The target was a type II toxin-antitoxin system PemK/MazF family toxin from Agaricineae, or possibly one domain of it.

Target sequence: MDATHLSQVRIGYVMMAKPKHFEPRPPNSTTIGQHPVVVLTGPDADGKVRVASMSHRHPDNPPQRAASYYNLPVDPVKGEGTISIGTPKIIHFSLLKPTNPQTMMSGQDFARLKADILQHHPGCL

Starting antibody Fv, numbered sequentially along each chain: VH: EVKLLESGGGLVQPGGSLKLSCAASGFIFKFYLMNWVRQAPGKGLEWIGEIDPEGKETNYTPSLKDKFIISRDNAKNTLYLQMIKVRSEDTALYYCVRFVPFSGEKDSWGQGTLVTVSA VL: QAVVTQESALTTSPGETVTLTCRSSTGAVTEDFDANWVQEKPDHLFTGLIGGLNIRQPGVPARFSGSLIGDKAALTITGAQTEDEAIYFCALDLGDEIVFGGGTKLTVL

This is the structural model for those sequences.
Amino acid sequence: MDATHLSQVRIGYVMMAKPKHFEPRPPNSTTIGQHPVVVLTGPDADGKVRVASMSHRHPDNPPQRAASYYNLPVDPVKGEGTISIGTPKIIHFSLLKPTNPQTMMSGQDFARLKADILQHHPGCL
Amino acid sequence: EVKLLESGGGLVQPGGSLKLSCAASGFIFKFYLMNWVRQAPGKGLEWIGEIDPEGKETNYTPSLKDKFIISRDNAKNTLYLQMIKVRSEDTALYYCVRFVPFSGEKDSWGQGTLVTVSA
Amino acid sequence: QAVVTQESALTTSPGETVTLTCRSSTGAVTEDFDANWVQEKPDHLFTGLIGGLNIRQPGVPARFSGSLIGDKAALTITGAQTEDEAIYFCALDLGDEIVFGGGTKLTVL
């Protein structure tokens, strides 16, 4: 059993995702590469999780909030990014990659993020 | 131990069809995106395409998407590559690949199965 | 179609530092690219070295590192060893497709 992979996908963790793997799949012209996301839910029966996407260049899924608002890491090269508090993206858990170093939001910051998402989209989690 | 074993290669005439198989073991196959990669004799590697864990979405190198069909059978832990109307330039070793840069896991490559397209 | 370009051949000596590069025809490689490096040794033995631009895979010696240099992905071998003589492929995820470079033959003399 691949318990190591499943154990790395945890609520409140910052992970890397390729936007081409989101449901629905975005247009290729708007998303290339890999981007950090925050894991919002555990896997459902189909292995799907909901995530909040982060971006520096092509923010989508408004509204957006500065990453520092939730004390999320700032990339030392690219600087301040944003995190979407809009409708969460859906992705299969096996398509998420750990960050290096591995990063988890504090419980307080995650609760604030989750509350803000639910305020804009009640029942989305 | 992760193992990937390709089969179904062999000699095929131009215009023919061939279906390659990759038997997977040592991991929960249905949790992983899988890939096909080929290497023509004396040439580099060419990515053919990928298939998502559920088998619902495929992506292909654009020039190859009408030549190959990737599918999977998660109940049999098997990945497939259907080759359509093969040409001499399709002569290559065909590899089943799991690319997994997760902590504690690494890429897995099969040994390859040789397809030779010759009249 | 996108082309990924690598040096065709490089020669180094044991103990030297050597850097292999990987360039995309579609534009600059940036920090958010998923760039991968794979080593090929005789009888088609493929070993993944680097994924996600700069993440070393388990069991890969610390002398291998991935980075961004200017607008190219790079693989650096710090203190090359004779067993590092191999062909090194980069692969870039360009969204719709993954594209391998032509490979760099590294000779260690």

Every structure and binding outcome described here came from computation, and none from measurement.

The first variant, heavy-chain N59E with light-chain D93N, was a far poorer predicted binder than the starting design, the initial baseline. Heavy-chain Asn59 had hydrogen-bonded to target Arg25, and light-chain Asp93 had formed salt bridges with target Lys18 and Lys20. The variant could not be placed reliably. Removing the charge between the lysines was a plausible cause, although the swaps were not separated.

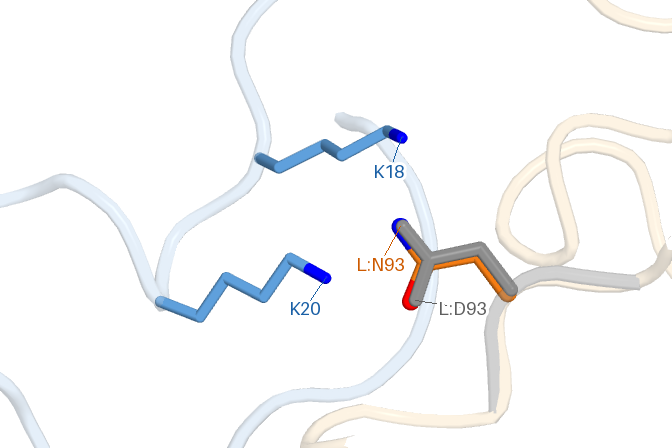
Light-chain D93N overlaid on the baseline pose near target Lys18 and Lys20, with the old side chain gray, the new one orange and target residues blue. Dashes in these pictures mark polar contacts in a single prediction; only those that persist from model to model count as bonds in the text.

Heavy-chain E50H was also predicted to bind far worse. This CDR-H2 glutamate had paired with target Lys20, and no dependable model of the complex emerged with histidine. A bulkier, largely neutral ring may have suited the lysine's surroundings poorly.

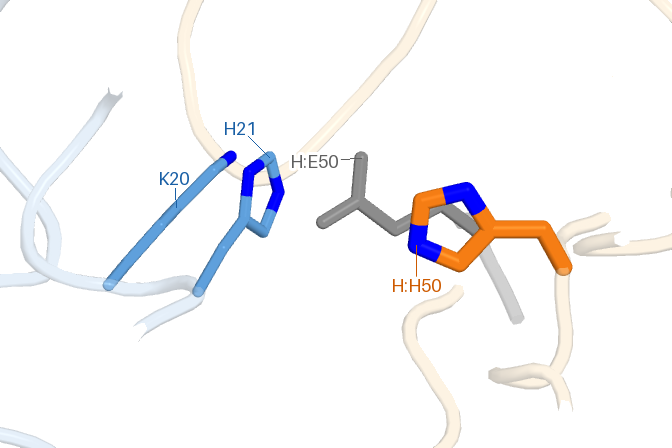
Heavy-chain E50H beside target Lys20 and His21.

Heavy-chain E105D, in CDR-H3, left predicted binding essentially unchanged. The glutamate had lain near the like charge of target Asp2. The shorter aspartate instead rested against target Met1, while heavy-chain Ile28 lost its own contact there, so gains and losses may have cancelled.

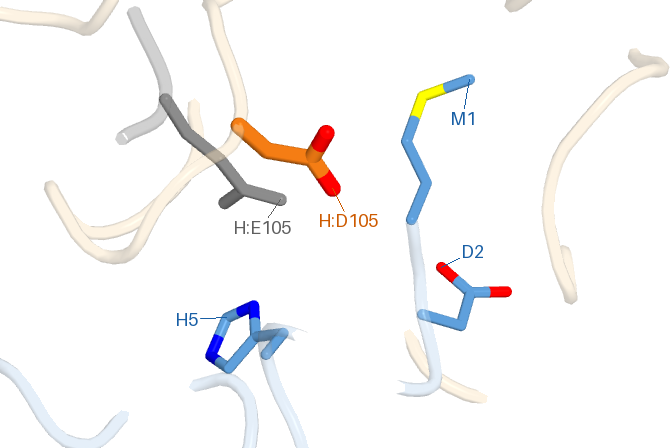
Heavy-chain E105D with target Met1, Asp2 and His5.

The calculation favored heavy-chain F102G. The phenylalanine had packed against target His5, Ser94, Leu96, Lys97 and Pro98, whereas glycine only grazed Pro98. Heavy-chain Phe31 gained contact with target Gly47, but hydrogen bonds to target Asp2 and Gln8 disappeared. These contacts did not explain the improvement; the ring may have fitted awkwardly in this loop. The variant became the baseline.

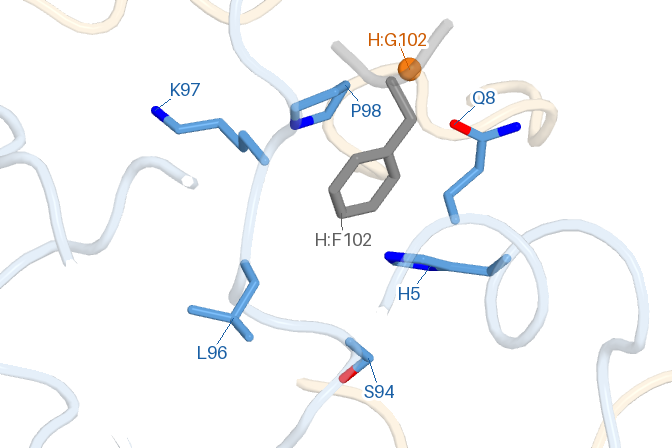
Heavy-chain F102G among target His5, Gln8, Ser94 and Leu96 to Pro98.

Heavy-chain N59L/R98I made little difference to predicted binding. Leucine gave up the hydrogen bond to target Arg25 and merely brushed that residue and Lys20. Isoleucine skimmed target Met1, where the arginine had held no consistent contact. The bond to Arg25 therefore seemed dispensable.

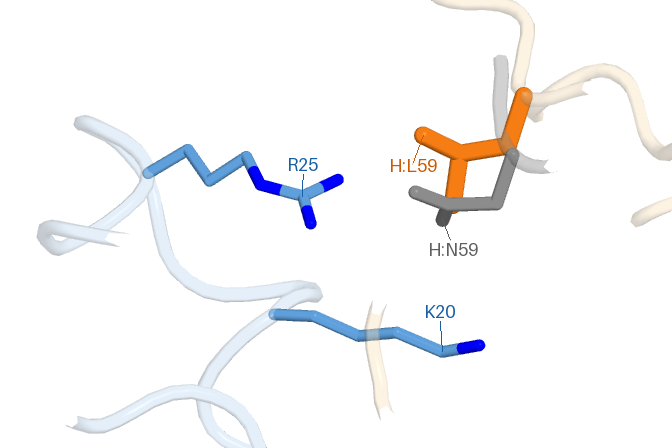
Heavy-chain N59L near target Lys20 and Arg25.

Heavy-chain P53L with light-chain F33V was disfavored by the calculation. Leucine packed on target His92 as proline had, but neighboring heavy-chain Glu54 lost its salt bridge to target Lys48. Valine hardly reached target Gln34, with which the phenylalanine's backbone had hydrogen-bonded. Either swap might have unsettled its loop and the polar contacts it supported.

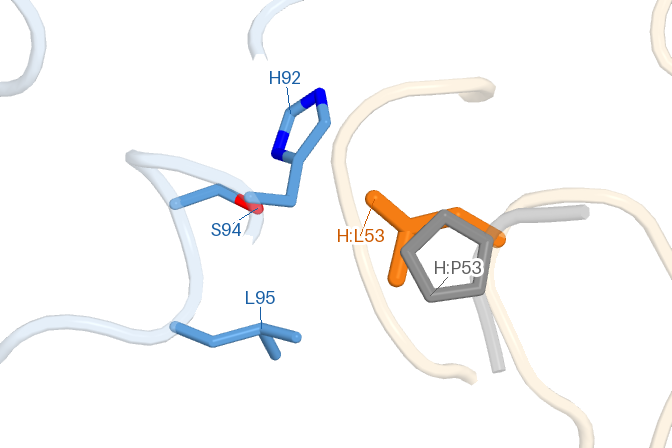
Heavy-chain P53L with target His92, Ser94 and Leu95.

Predicted binding stayed about level with heavy-chain I28V. Trimming this CDR-H1 side chain moved its contact from target Met1 to Asp2. Heavy-chain Ser103 gained hydrogen bonds to target Gln8, while heavy-chain Glu105 lost one to target His5. The target's N-terminus apparently accepted either branched residue.

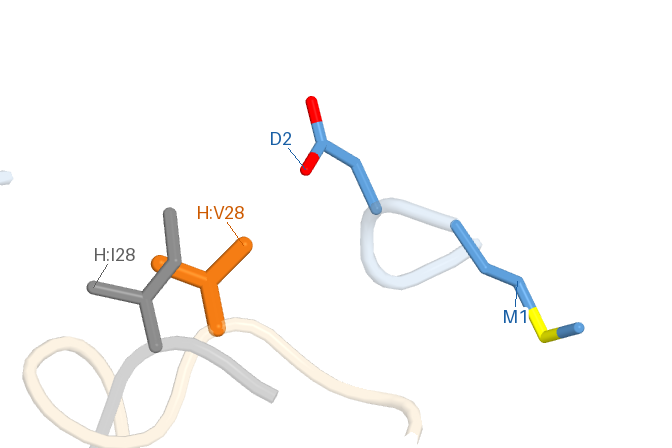
Heavy-chain I28V beside target Met1 and Asp2.

Light-chain D93E gave a better predicted binder and was carried forward. Like aspartate, the CDR-L3 glutamate bridged target Lys18 and Lys20, and its extra methylene may have allowed a more comfortable geometry. Light-chain Phe33 gained packing on target Gly33. Heavy-chain Leu33 lost contact with target His21, and heavy-chain Glu50 lost its bridge to Lys20, suggesting that this bridge alone did not account for the histidine result.

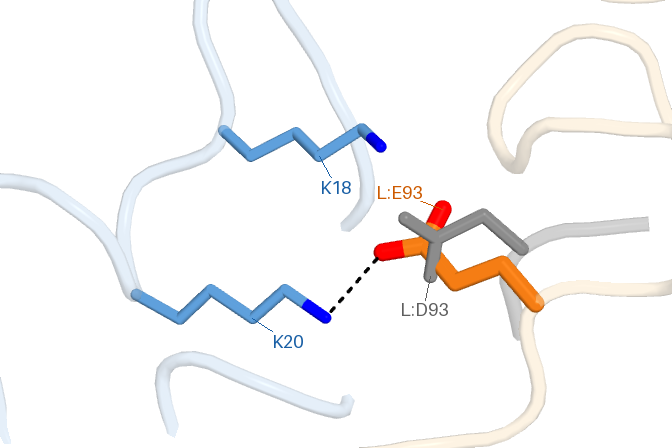
Light-chain D93E with target Lys18 and Lys20.

Heavy-chain L33I with light-chain E31D was predicted to bind worse. Isoleucine still packed on target Leu95, and aspartate retained the backbone hydrogen bond to target Gln34. Contacts shifted around target His92, and heavy-chain Glu57 even gained a salt bridge to target Arg25, so the contacts left the decline unexplained.

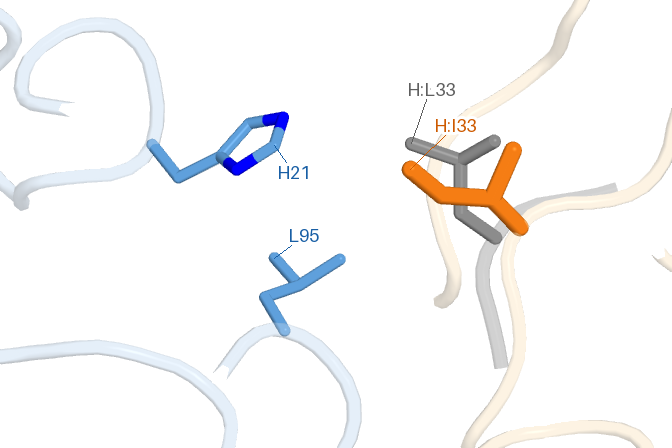
Heavy-chain L33I near target His21 and Leu95.

Heavy-chain G102L likewise yielded a poorer predicted binder. Glycine had lightly touched target Lys97 and Pro98. Leucine approached target Gln8, Val9, Met15, Phe93, Leu96 and Pro98 without packing firmly on any, and heavy-chain Arg98 lost a salt bridge that had formed with target Asp2. The loop, as it stood, seemed unable to seat the side chain against this largely hydrophobic patch.

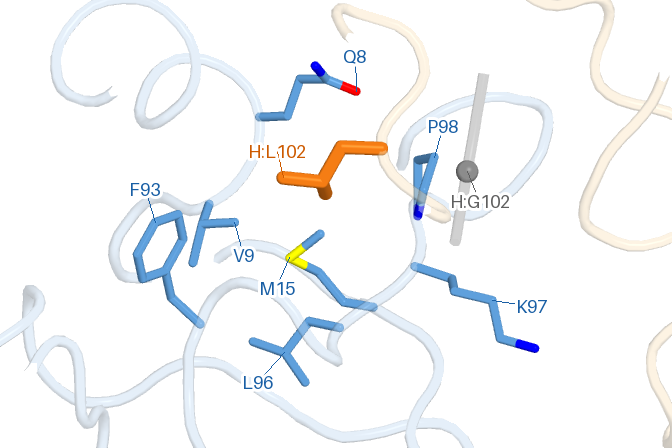
Heavy-chain G102L facing target Gln8, Val9, Met15, Phe93 and Leu96 to Pro98.

The calculation strongly disfavored heavy-chain F31L with light-chain D34E. Heavy-chain Phe31 had lain against target Asp46, Gly47 and Phe93, with a backbone hydrogen bond to Ser94, and light-chain Asp34 had paired with target Lys18. The variant had no trustworthy pose. Losing the broad aromatic face or lengthening the acid could each have been responsible.

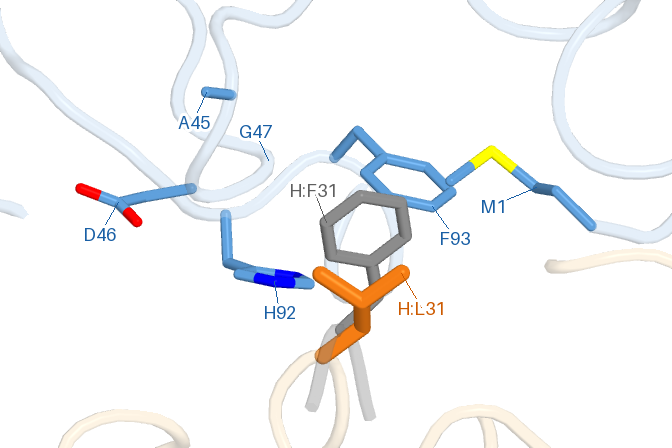
Heavy-chain F31L with target Met1, Ala45 to Gly47, His92 and Phe93.

Heavy-chain Y32S with light-chain D32E was a much poorer predicted binder. Tyrosine had packed on target Ser94, but serine made no lasting contact, and adjacent heavy-chain Phe31 lost its packing on target Asp46 and Gly47. The light-chain glutamate preserved the backbone bond to target Gln34 and the salt bridge to Lys78. Suspicion thus fell on the missing ring, though that swap was not isolated.

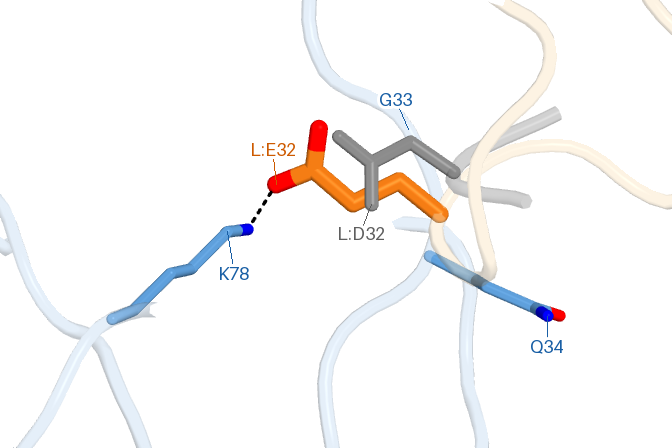
Light-chain D32E beside target Gly33, Gln34 and Lys78.

Heavy-chain P101L/G104L was predicted to bind better and became the baseline. Both original CDR-H3 residues had only skirted the target. Heavy-chain Leu101 now packed on target Leu95, Leu96 and Lys97, and heavy-chain Leu104 on target Ala3, Thr4 and Gln8. The loop also gained hydrogen bonds to target His5 and Gln8. Together, the leucines probably filled space that had been loosely occupied.

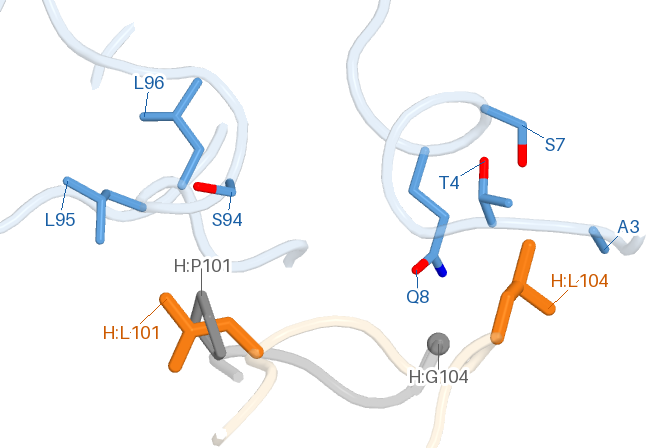
Heavy-chain P101L/G104L with target Ala3, Thr4, Ser7, Gln8 and Ser94 to Leu96.

On this background, heavy-chain G102L/S103P was favored by the calculation and retained. The hydrogen bonds from glycine to target His5 and from serine to target Gln8 gave way to packing, with leucine on target Gln8, Val9 and Phe93, and proline on target Pro98. Heavy-chain Leu104 gained a backbone bond to Gln8, and heavy-chain Lys30 a salt bridge to target Asp46. Because G102L alone had been disfavored, the proline, the flanking leucines or both presumably shaped the loop to seat it.

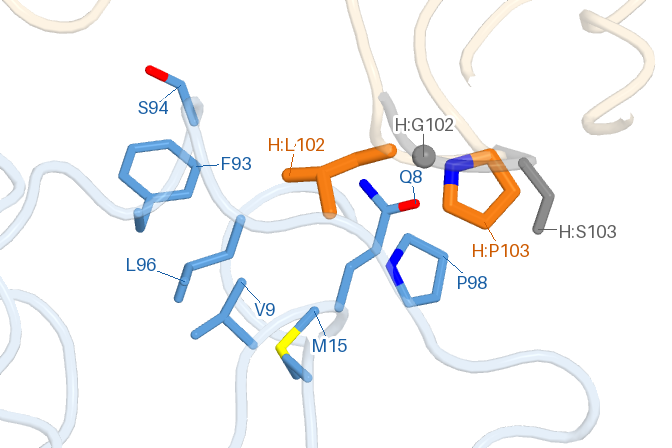
Heavy-chain G102L/S103P against target Gln8, Val9, Met15, Phe93, Ser94, Leu96 and Pro98.

Light-chain D32V was neither favored nor disfavored. Valine forfeited the salt bridge to target Lys78 but kept the packing on target Gly33 and the backbone hydrogen bond to Gln34. This CDR-L1 position evidently did not require a negative charge.

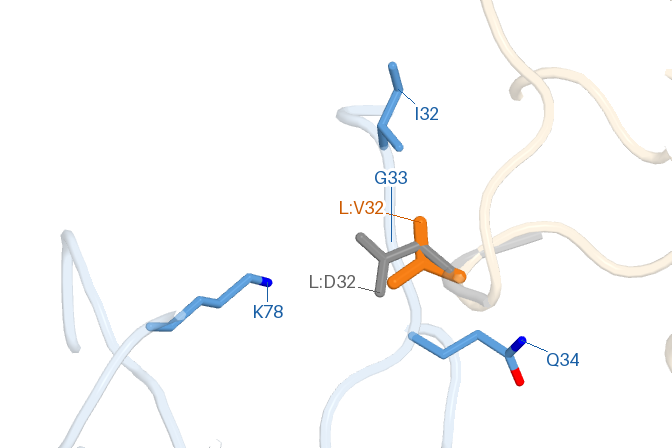
Light-chain D32V near target Ile32 to Gln34 and Lys78.

Heavy-chain Y32F was a comparable predicted binder to the baseline. Phenylalanine maintained the packing on target Ser94 and added target Met1, while heavy-chain Leu101 lost contact with target Leu95. Taken with the serine variant, this suggested that the ring mattered more than its hydroxyl.

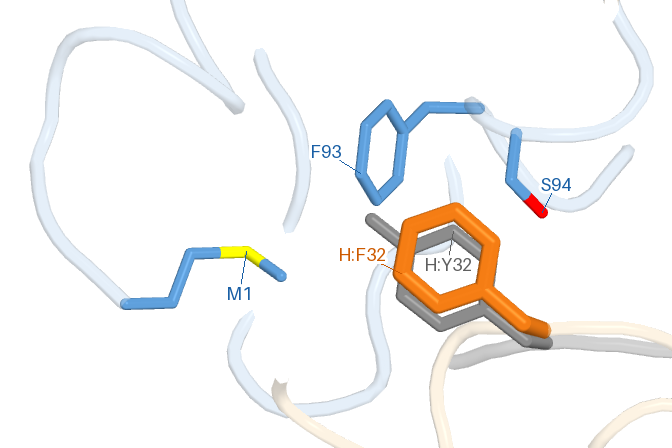
Heavy-chain Y32F with target Met1, Phe93 and Ser94.

Heavy-chain E105R with light-chain D32K was predicted to bind worse. Arginine exchanged the glutamate's hydrogen bond to target His5 for one to the backbone of target Met1, and heavy-chain Ile28 and Phe31 lost their packing on Met1. Lysine placed a like charge beside target Lys78, where aspartate had formed a salt bridge. Repulsion there or crowding at the target's N-terminus could have contributed.

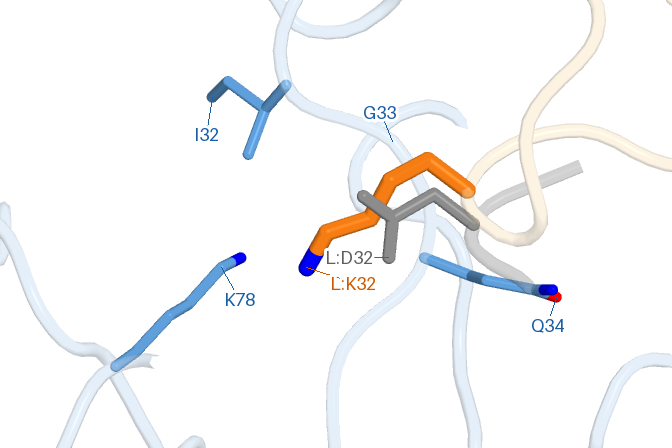
Light-chain D32K beside target Ile32 to Gln34 and Lys78.

The best design overall was therefore the G102L/S103P variant, a far better predicted binder than the starting antibody, with a confidently modelled interface. Relative to the start, it carried heavy-chain P101L/F102L/S103P/G104L and light-chain D93E.

Final sequences: VH: EVKLLESGGGLVQPGGSLKLSCAASGFIFKFYLMNWVRQAPGKGLEWIGEIDPEGKETNYTPSLKDKFIISRDNAKNTLYLQMIKVRSEDTALYYCVRFVLLPLEKDSWGQGTLVTVSA VL: QAVVTQESALTTSPGETVTLTCRSSTGAVTEDFDANWVQEKPDHLFTGLIGGLNIRQPGVPARFSGSLIGDKAALTITGAQTEDEAIYFCALELGDEIVFGGGTKLTVL

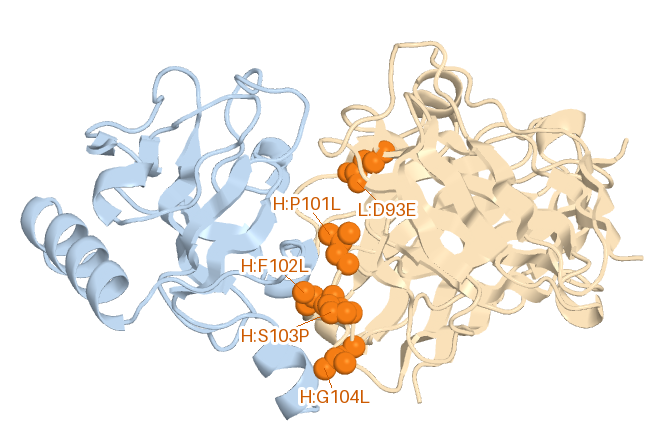
The final complex, with the target pale blue, the binder pale orange and side chains differing from the start shown as orange spheres.

The predictions favored a hydrophobic CDR-H3, with leucines at heavy-chain positions 101, 102 and 104 and proline at 103, covering target Gln8, Val9, Phe93 and Leu95 to Pro98. These residues were best regarded as a set, since leucine at 102 was disfavored without the others. The better designs also kept aromatic rings at heavy-chain 31 and 32, against target Ala45 to Gly47, Phe93 and Ser94, and retained heavy-chain Leu33 on target Leu95 and heavy-chain Pro53 on target His92.

At target Lys18 and Lys20, the predictions favored acidic partners, with glutamate preferred at light-chain 93 and aspartate retained at light-chain 34. Heavy-chain 28 and 59 tolerated the aliphatic replacements tried, and light-chain 32 could lose its charge. Histidine at heavy-chain 50 was the clearest swap to avoid. Paired swaps also cautioned against neutralizing light-chain 93, removing either of those CDR-H1 rings, or introducing positive charges at heavy-chain 105 and light-chain 32.